This site on a bacterial histidine kinase poses a problem of mixed chemistry. Nonpolar side chains lie among acidic, basic and neutral polar groups, spread over helices, strands and loops. A binder, here a nanobody (VHH), has to cover part of that surface without leaving buried polar atoms short of partners. Every structure and every effect on binding described here is predicted by computation, not measured.

Target sequence: MLCSDYQLSENDNLVSRSQAKRLTAGLDKFKKVVLDFSSINLIGQGFADEVFRVFQNDHPDIEIIPTNAGEDVMRMIMHVLNRK

Starting nanobody: EVQLVESGGGLVQAGDSLRLSCTASGRTSNIQAMAWFRQAPGKEREFVSVIFTYSGSTDYADSVRGRFSISADSAKNTVYLQMNSLKPEDTAVYYCAVGRGISRGRARRLSFYDHWGQGTQVTVSS

Predicted structure:
């Protein structure tokens, strides 16, 4: 099973769909991708939608797992998942 | 590092109700889904129900929908399964499981869950 860990930083500009697409490029070879939000307080709605809904729907064999995410980050993730 | 303790199993008659509970302890900070699976003699472990801690969203196997109800007390890291209108085919060892994933579409898979309890026996006599 291929797994990848990514520690995110504020310099990754976690706001837009284009930044999300850059992050998810090349992830199709992994079964699980763990995103470490320990240094991140907020993420954009476009970013969250692209990573946790759109990419996940397009790649049903790949799981994106947020870890160490604070309340605001998790609230945004749940917001985009609950819209549909 | 995460420990799960199930309780509430027992022997009941068809038509009875039973309530299972499962409490997670240890490193619980990234638990995002809590679920029940069951394994009947001679069968593979199968999904029963799941609840997601951040949204309260739930899902049920078709065979239990309308009869079983899952709920959670997030402050206590505890999940409950209320089982009503029990049938002999509900006889199984019931397992609590927890996972870090957030995708509802994957929550029926065994591989979605990182930690499992020891199980509690439920026996429904006709």
């Amino acid at each position: 099973m291929l797994c990848s860990d990514y520690q995110l930083s504020e310099n990754d500009n976690l706001v837009s769909r284009s930044q999300a697409k850059r992050l998810t490029a090349g992830l199709d070879k992994f079964k699980k991708v763990v995103l470490d939000f320990s240094s991140i307080n907020l993420i954009g709605q476009g970013f969250a939608d692209e990573v946790f809904r759109v990419f996940q729907n397009d790649h049903p064999d790949i799981e994106i797992i947020p870890t160490n995410a604070g309340e605001d980050v998790m609230r945004m993730i749940m917001h985009v998942l609950n819209r549909k | 590092e995460v420990q799960l303790v199930e309780s509430g199993g027992g022997l009941v008659q068809a038509g009875d109700s039973l309530r299972l509970s499962c409490t997670a302890s240890g490193r619980t900070s990234n638990i995002q889904a809590m679920a029940w699976f069951r394994q009947a003699p001679g069968k593979e472990r199968e999904f029963v129900s799941v609840i997601f801690t951040y949204s309260g969203s739930t899902d049920y196997a078709d065979s239990v929908r309308g009869r079983f109800s899952i709920s959670a007390d997030s402050a206590k890291n505890t999940v409950y399964l209320q089982m009503n209108s029990l049938k002999p085919e509900d006889t199984a060892v019931y397992y609590c499981a927890v996972g870090r994933g957030i995708s509802r579409g994957r929550a029926r898979r065994l591989s979605f869950y990182d930690h499992w309890g020891q199980g509690t026996q439920v026996t429904v006599s006709s």

Numbering is sequential along each chain and follows no antibody scheme. Each variant is made from the best design so far, called the parent sequence.

## Variant 1: Ile102Phe

Ile102Phe, in CDR3, scores below the starting design, which remains the parent sequence. A branched aliphatic side chain gives way to a larger aromatic ring. Neither design can be placed reliably on the target, so contacts cannot explain the difference.

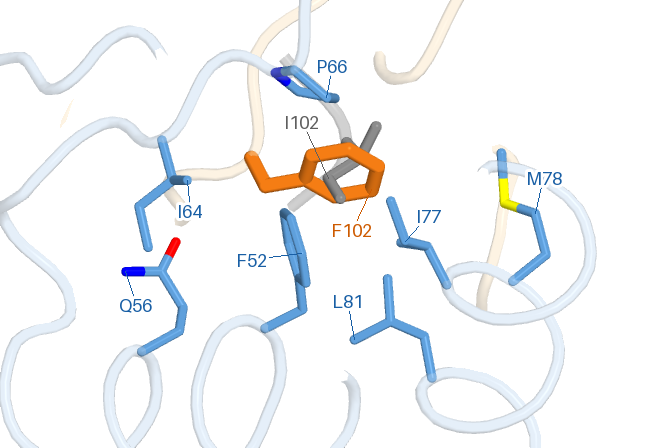
Ile102Phe, with the old side chain in gray, the new one in orange and target residues, including Phe52, Pro66 and Met78, in blue. Here and below, any dashes link polar atoms that lie close in one sampled model; some don't hold up in repeat predictions, and the text doesn't count them.

## Variant 2: Gly105Gln

With Gly105Gln in CDR3, predicted affinity is higher, and the substitution is carried forward. The nanobody now takes up a defined position on the target, although Gln105 itself makes no consistent contact. Glutamine allows fewer backbone conformations than glycine, so the benefit may come from restraining the loop.

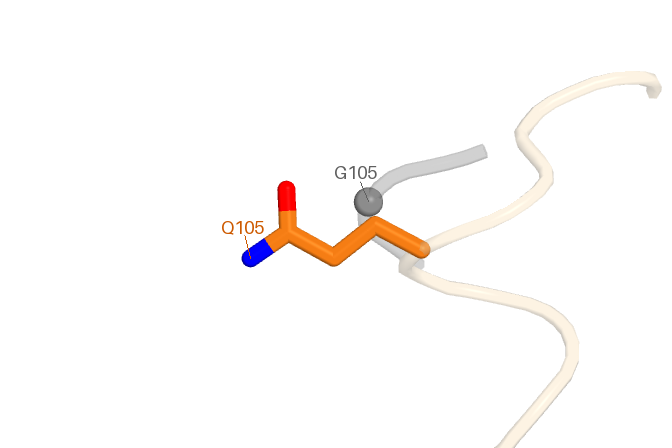
Gly105Gln, with no target residue near enough to be drawn.

## Variant 3: Asn30Asp/Tyr54Glu/Arg106Tyr

Asn30Asp/Tyr54Glu/Arg106Tyr, one substitution in each CDR, scores far below the parent sequence and is dropped. In the parent, Asn30 rests against target Thr67, and Tyr54 covers target Met74 and Met78. Arg106 hydrogen-bonds to the target backbone at His59, Pro60 and Ile62 and lies against Glu63.

The variant has no dependable binding mode. A carboxylate probably suits the methionines poorly, and tyrosine cannot reproduce arginine's several hydrogen-bond donors, but the three effects cannot be separated.

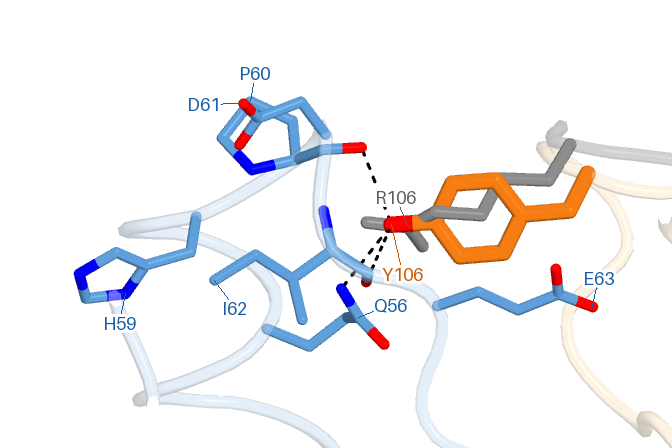
Arg106Tyr beside target Gln56 and the stretch from His59 to Glu63.

## Variant 4: Tyr54Lys

Tyr54Lys, in CDR2, lowers predicted affinity, leaving the parent sequence unchanged. The ring that lay on target Met74 and Met78 becomes a flexible, charged chain, and the placement of the nanobody turns uncertain. Methionine pairs well with aromatic faces, so losing the ring is a likely cause.

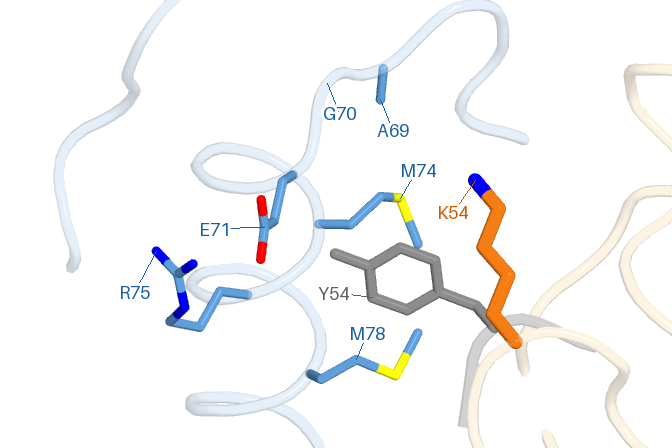
Tyr54Lys with target Glu71, Met74, Arg75 and Met78.

## Variant 5: Tyr54Phe

Tyr54Phe scores above the parent sequence and is kept. Phe54 preserves the contacts with target Met74 and Met78 and adds one with Glu71 on the same helix. Only the hydroxyl is removed, which suggests that the ring is the useful part and sits more easily without a polar group to accommodate.

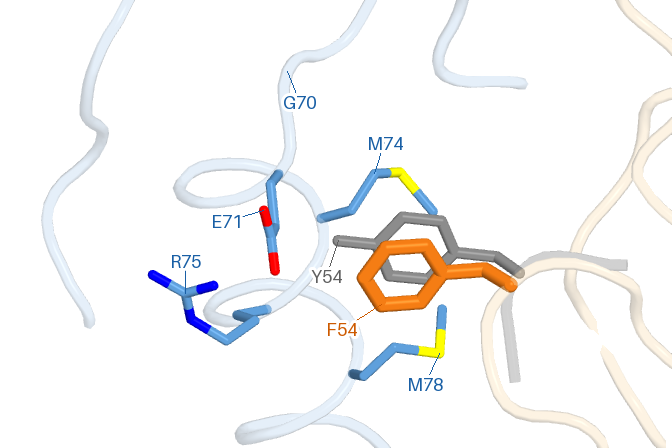
Tyr54Phe alongside target Glu71, Met74, Arg75 and Met78.

## Variant 6: Ile102Leu/Arg106His

For Ile102Leu/Arg106His, both in CDR3, predicted affinity is much lower, and the pair is discarded. The parent's Ile102 sits against target Pro66 and Met78. Its Arg106 hydrogen-bonds to the target backbone at Gln56, His59, Pro60 and Ile62, and to the Gln56 side chain.

No reliable complex emerges for the variant. Histidine is probably too short to span arginine's network, while leucine moves the branch point of a packed side chain. Either could contribute.

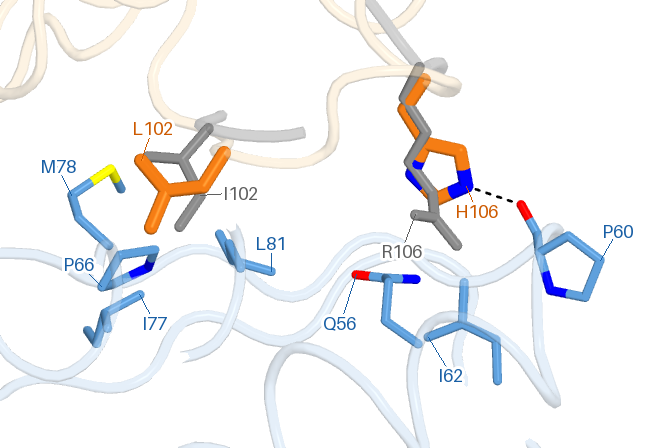
Ile102Leu/Arg106His with target residues including Gln56, Pro60, Ile62, Pro66 and Met78.

## Variant 7: Phe54His/Ile102Leu/Arg106His

Phe54His/Ile102Leu/Arg106His scores below the parent sequence, which stays in place. It repeats the previous pair and puts a smaller, polar ring where Phe54 meets target Glu71, Met74 and Met78. The loss is smaller than in variant 6, but neither complex is modelled with confidence, so this is weak grounds for thinking that histidine suits position 54.

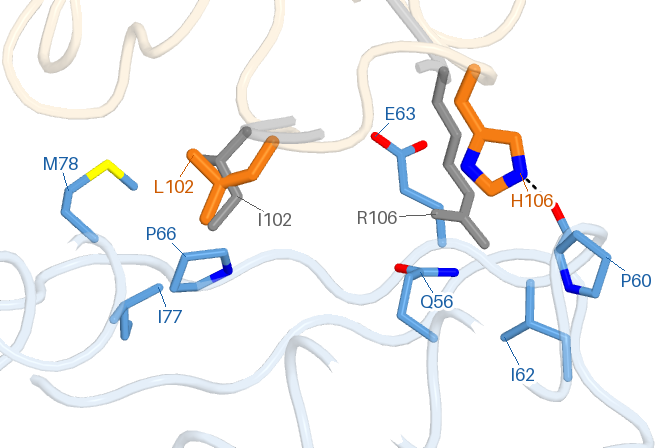
The Ile102Leu and Arg106His substitutions of this variant, with target residues including Gln56, Glu63, Pro66 and Met78.

## Variant 8: Arg100Val/Gly101Lys/Ile102Thr

Arg100Val/Gly101Lys/Ile102Thr brings predicted affinity far lower and is not retained. In the parent's CDR3, Arg100 only grazes target Val34 and Ile65, and Gly101 brushes target Glu63 and Ile65. Ile102 supplies the firmer packing, on target Pro66 and Met78.

The variant loses its defined position. Threonine would bring a hydroxyl to a nonpolar patch, and lysine may not fit where glycine approaches the target strand, though no single substitution can be blamed.

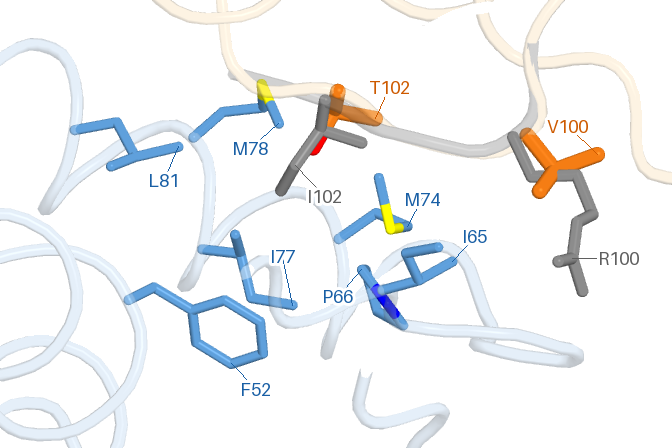
Arg100Val and Ile102Thr, with the variant superimposed on the parent's pose, near target Ile65, Pro66 and Met78.

## Variant 9: Ile102Val/Arg104Pro

The CDR3 pair Ile102Val/Arg104Pro scores above the parent sequence and replaces it. Val102 still meets target Pro66 and Met78 and now touches Leu81 too, while position 104 has no persistent contact before or after. Elsewhere, binder Asn30 gains a hydrogen bond to the target Asn68 backbone and Arg106 settles against target Gln56. Binder Gln32 loses its bond to the target Pro66 backbone.

Valine keeps isoleucine's beta branch in a smaller volume, and proline may stiffen the loop. The gain could come from either or both.

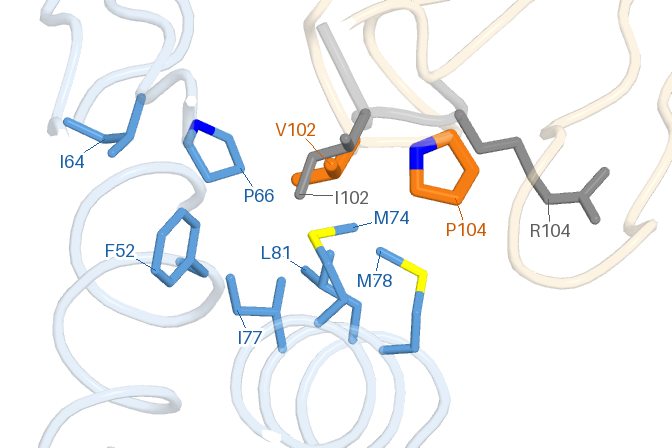
Ile102Val/Arg104Pro with target residues including Phe52, Pro66, Met78 and Leu81.

## Variant 10: Phe112Tyr

Phe112Tyr, in CDR3, scores far below the parent sequence, so phenylalanine stays. Both rings lie against target Glu63, and the variant even adds hydrogen bonds from binder Ser103 to target Gln56 and from binder Gln105 to target Asn57. The contacts do not explain the loss, a reminder that extra modelled hydrogen bonds need not mean higher predicted affinity.

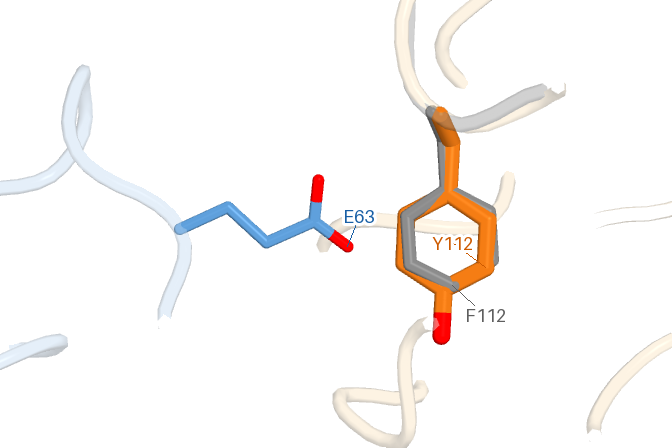
Phe112Tyr next to target Glu63.

## Variant 11: Phe54Tyr/Ser103Gly/Arg106Gln

With Phe54Tyr/Ser103Gly/Arg106Gln, predicted affinity is much lower, and the parent sequence stands. The variant cannot be positioned with confidence. Tyr54 reverses an earlier gain, and Gly103 may loosen CDR3 where serine just reached target Gln56. Gln106 replaces the arginine that bonds to the target backbone at Gln56, His59 and Ile62. All three are plausible costs, in unknown shares.

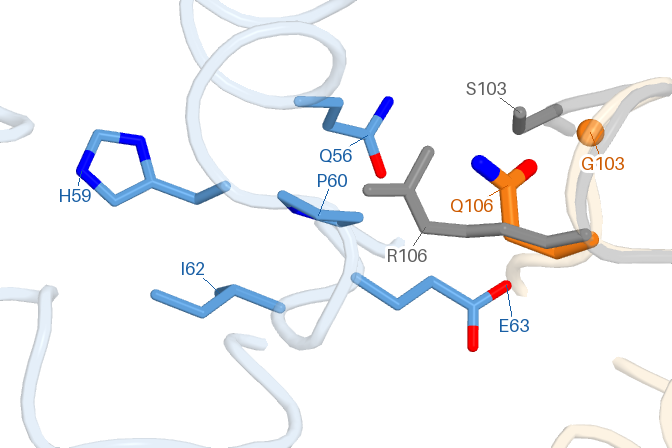
Ser103Gly and Arg106Gln, with the variant overlaid on the parent's pose, near target Gln56, His59, Pro60, Ile62 and Glu63.

## Variant 12: Val102Met

Val102Met scores far below the parent sequence and is set aside. Valine fits against target Pro66, Met78 and Leu81, whereas methionine leaves the complex poorly defined. Hydrophobicity alone appears insufficient. Together with the phenylalanine result, this suggests that position 102 favors a compact nonpolar side chain.

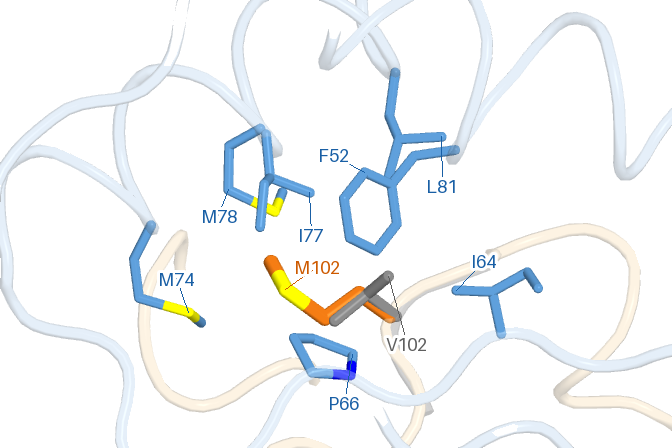
Val102Met among target residues including Phe52, Pro66, Met78 and Leu81.

## Variant 13: Gly101Leu

After Gly101Leu in CDR3, predicted affinity is far lower, so glycine is retained. Gly101 makes only glancing contact with target Glu63 and Ile65, yet leucine leaves no trustworthy binding mode. There may be no room for a bulky side chain, or the loop may need a backbone shape that favors glycine. Both readings also fit the lysine in variant 8.

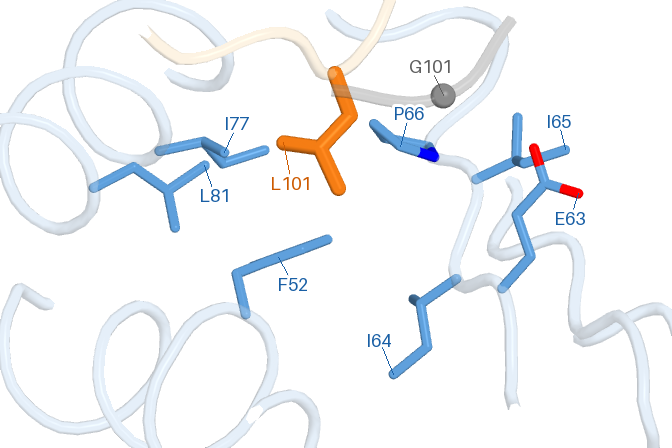
Gly101Leu with target residues including Glu63, Ile64, Ile65 and Pro66.

## Variant 14: Asn30Ser

Asn30Ser, in CDR1, scores about level with the parent sequence and is not adopted. Serine gives up asparagine's packing on target Thr67 and its hydrogen bonds to Asn68. Meanwhile, binder Gln32 bonds to the target Pro66 backbone, Ser103 bonds to target Gln56, and Arg100 comes close to the like-charged target Lys32. These shifts may cancel, or the Asn30 contacts may simply be worth little.

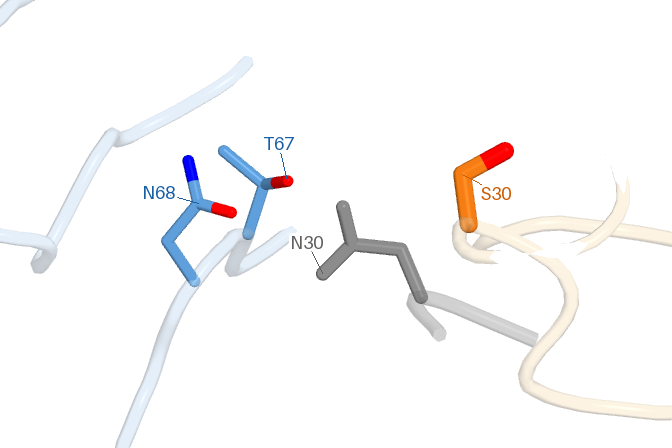
Asn30Ser beside target Thr67 and Asn68.

## Variant 15: Ser103Asn/Asp114Glu

Ser103Asn/Asp114Glu, both in CDR3, gives higher predicted affinity and becomes the parent sequence. Where Ser103 skimmed target Gln56, Asn103 rests on target Leu81. Glu114 keeps aspartate's salt bridge to target Lys32. Binder Pro104 also reaches Leu81, and Arg106 adds a hydrogen bond to target Gln56 and packing on Pro60. The backbone of binder Ser111 loses its bond to Lys32.

The longer acid may preserve the charge pair while the loop shifts toward Leu81, but neither substitution is tested alone.

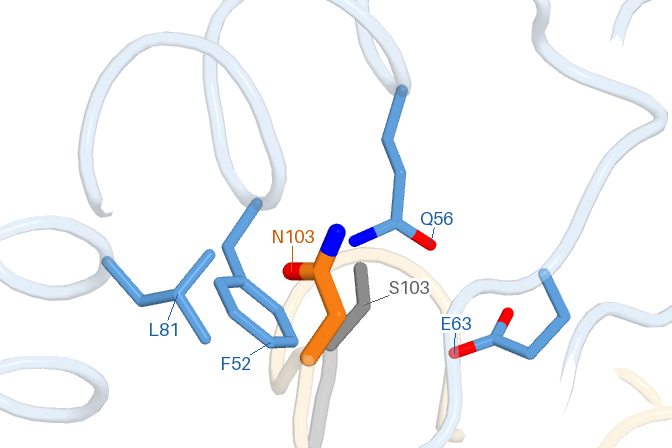
Ser103Asn with target Phe52, Gln56, Glu63 and Leu81.

## Variant 16: Ser29Leu/Gln32His/Ser55Gln

Ser29Leu/Gln32His/Ser55Gln scores above the parent sequence, and all three substitutions are carried forward. In CDR1, position 29 makes no lasting contact either way, while His32 lies against target Pro66 and Met74, where glutamine only skirted Met74. In CDR2, Gln55 reaches target Met78, whereas serine had no regular partner. Binder Phe54 and Val102 both let go of Met78, and Arg100 gains packing on target Ile65.

Broader coverage of the nonpolar patch by CDR1 and CDR2 is a reasonable explanation, although the credit belongs to the set.

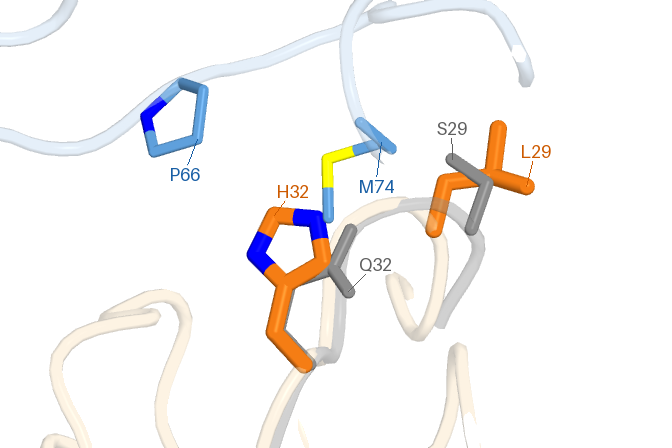
Ser29Leu and Gln32His with target Pro66 and Met74.

## Variant 17: Arg106Gln

With Arg106Gln alone, predicted affinity is lower, and arginine stays. Glutamine still hydrogen-bonds to target Gln56 and to the backbone at Pro60 and Ile62. It lacks arginine's bonds to the Gln56 and His59 backbone and its salt bridge with target Glu63. Binder Phe54 and Val102 regain target Met78, while Pro104 loses Leu81. A neutral amide seems to do only part of the job of the longer, charged arginine.

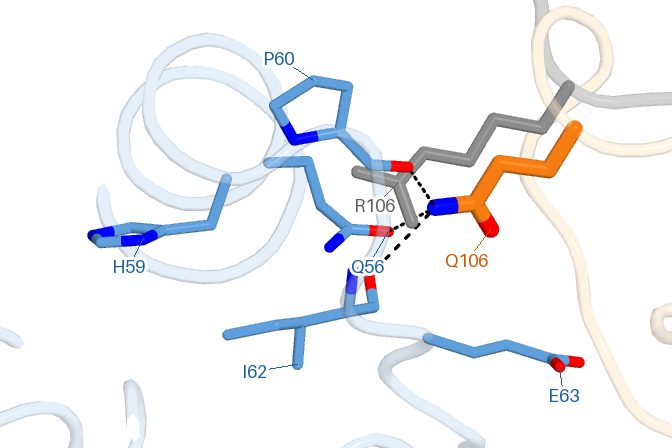
Arg106Gln with target Gln56, His59, Pro60, Ile62 and Glu63.

## The resulting design

The best design is variant 16, whose predicted affinity is far higher than that of the start and whose interface is modelled with confidence. It carries Ser29Leu/Gln32His/Tyr54Phe/Ser55Gln/Ile102Val/Ser103Asn/Arg104Pro/Gly105Gln/Asp114Glu.

Final nanobody: EVQLVESGGGLVQAGDSLRLSCTASGRTLNIHAMAWFRQAPGKEREFVSVIFTFQGSTDYADSVRGRFSISADSAKNTVYLQMNSLKPEDTAVYYCAVGRGVNPQRARRLSFYEHWGQGTQVTVSS

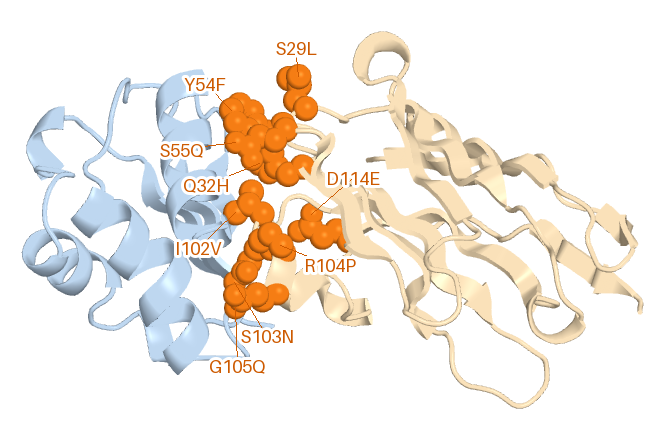
The whole final complex, with the target in pale blue, the nanobody in pale orange and side chains that differ from the start as orange spheres.

## What this target wants from a binder

On the nonpolar part of the site, the predictions favor phenylalanine at binder position 54, against target Glu71, Met74 and Arg75. They also favor a compact, beta-branched hydrophobe at 102, against target Phe52, Pro66 and Leu81. Binder His32, Gln55, Asn103 and Pro104 extend the coverage over Pro66, Met74, Met78 and Leu81, though each is supported only in combination.

On the polar part, the predictions favor arginine at binder position 106, bonding to the target backbone at Gln56, His59 and Ile62 and pairing with Glu63. Every variant that replaces it scores below its parent. The best model also has binder Arg109 bonded to the target Pro60 backbone, Phe112 against target Glu63, and an acid at 114 paired with target Lys32. Loop shape appears to matter as well, since glycine is preferred at binder position 101 and glutamine over glycine at 105. Position 30 tolerates serine.

The predictions argue against a charged side chain at binder position 54, bulk at 101, a long or aromatic side chain at 102, a shorter or neutral residue at 106, and a hydroxyl on the ring at 112.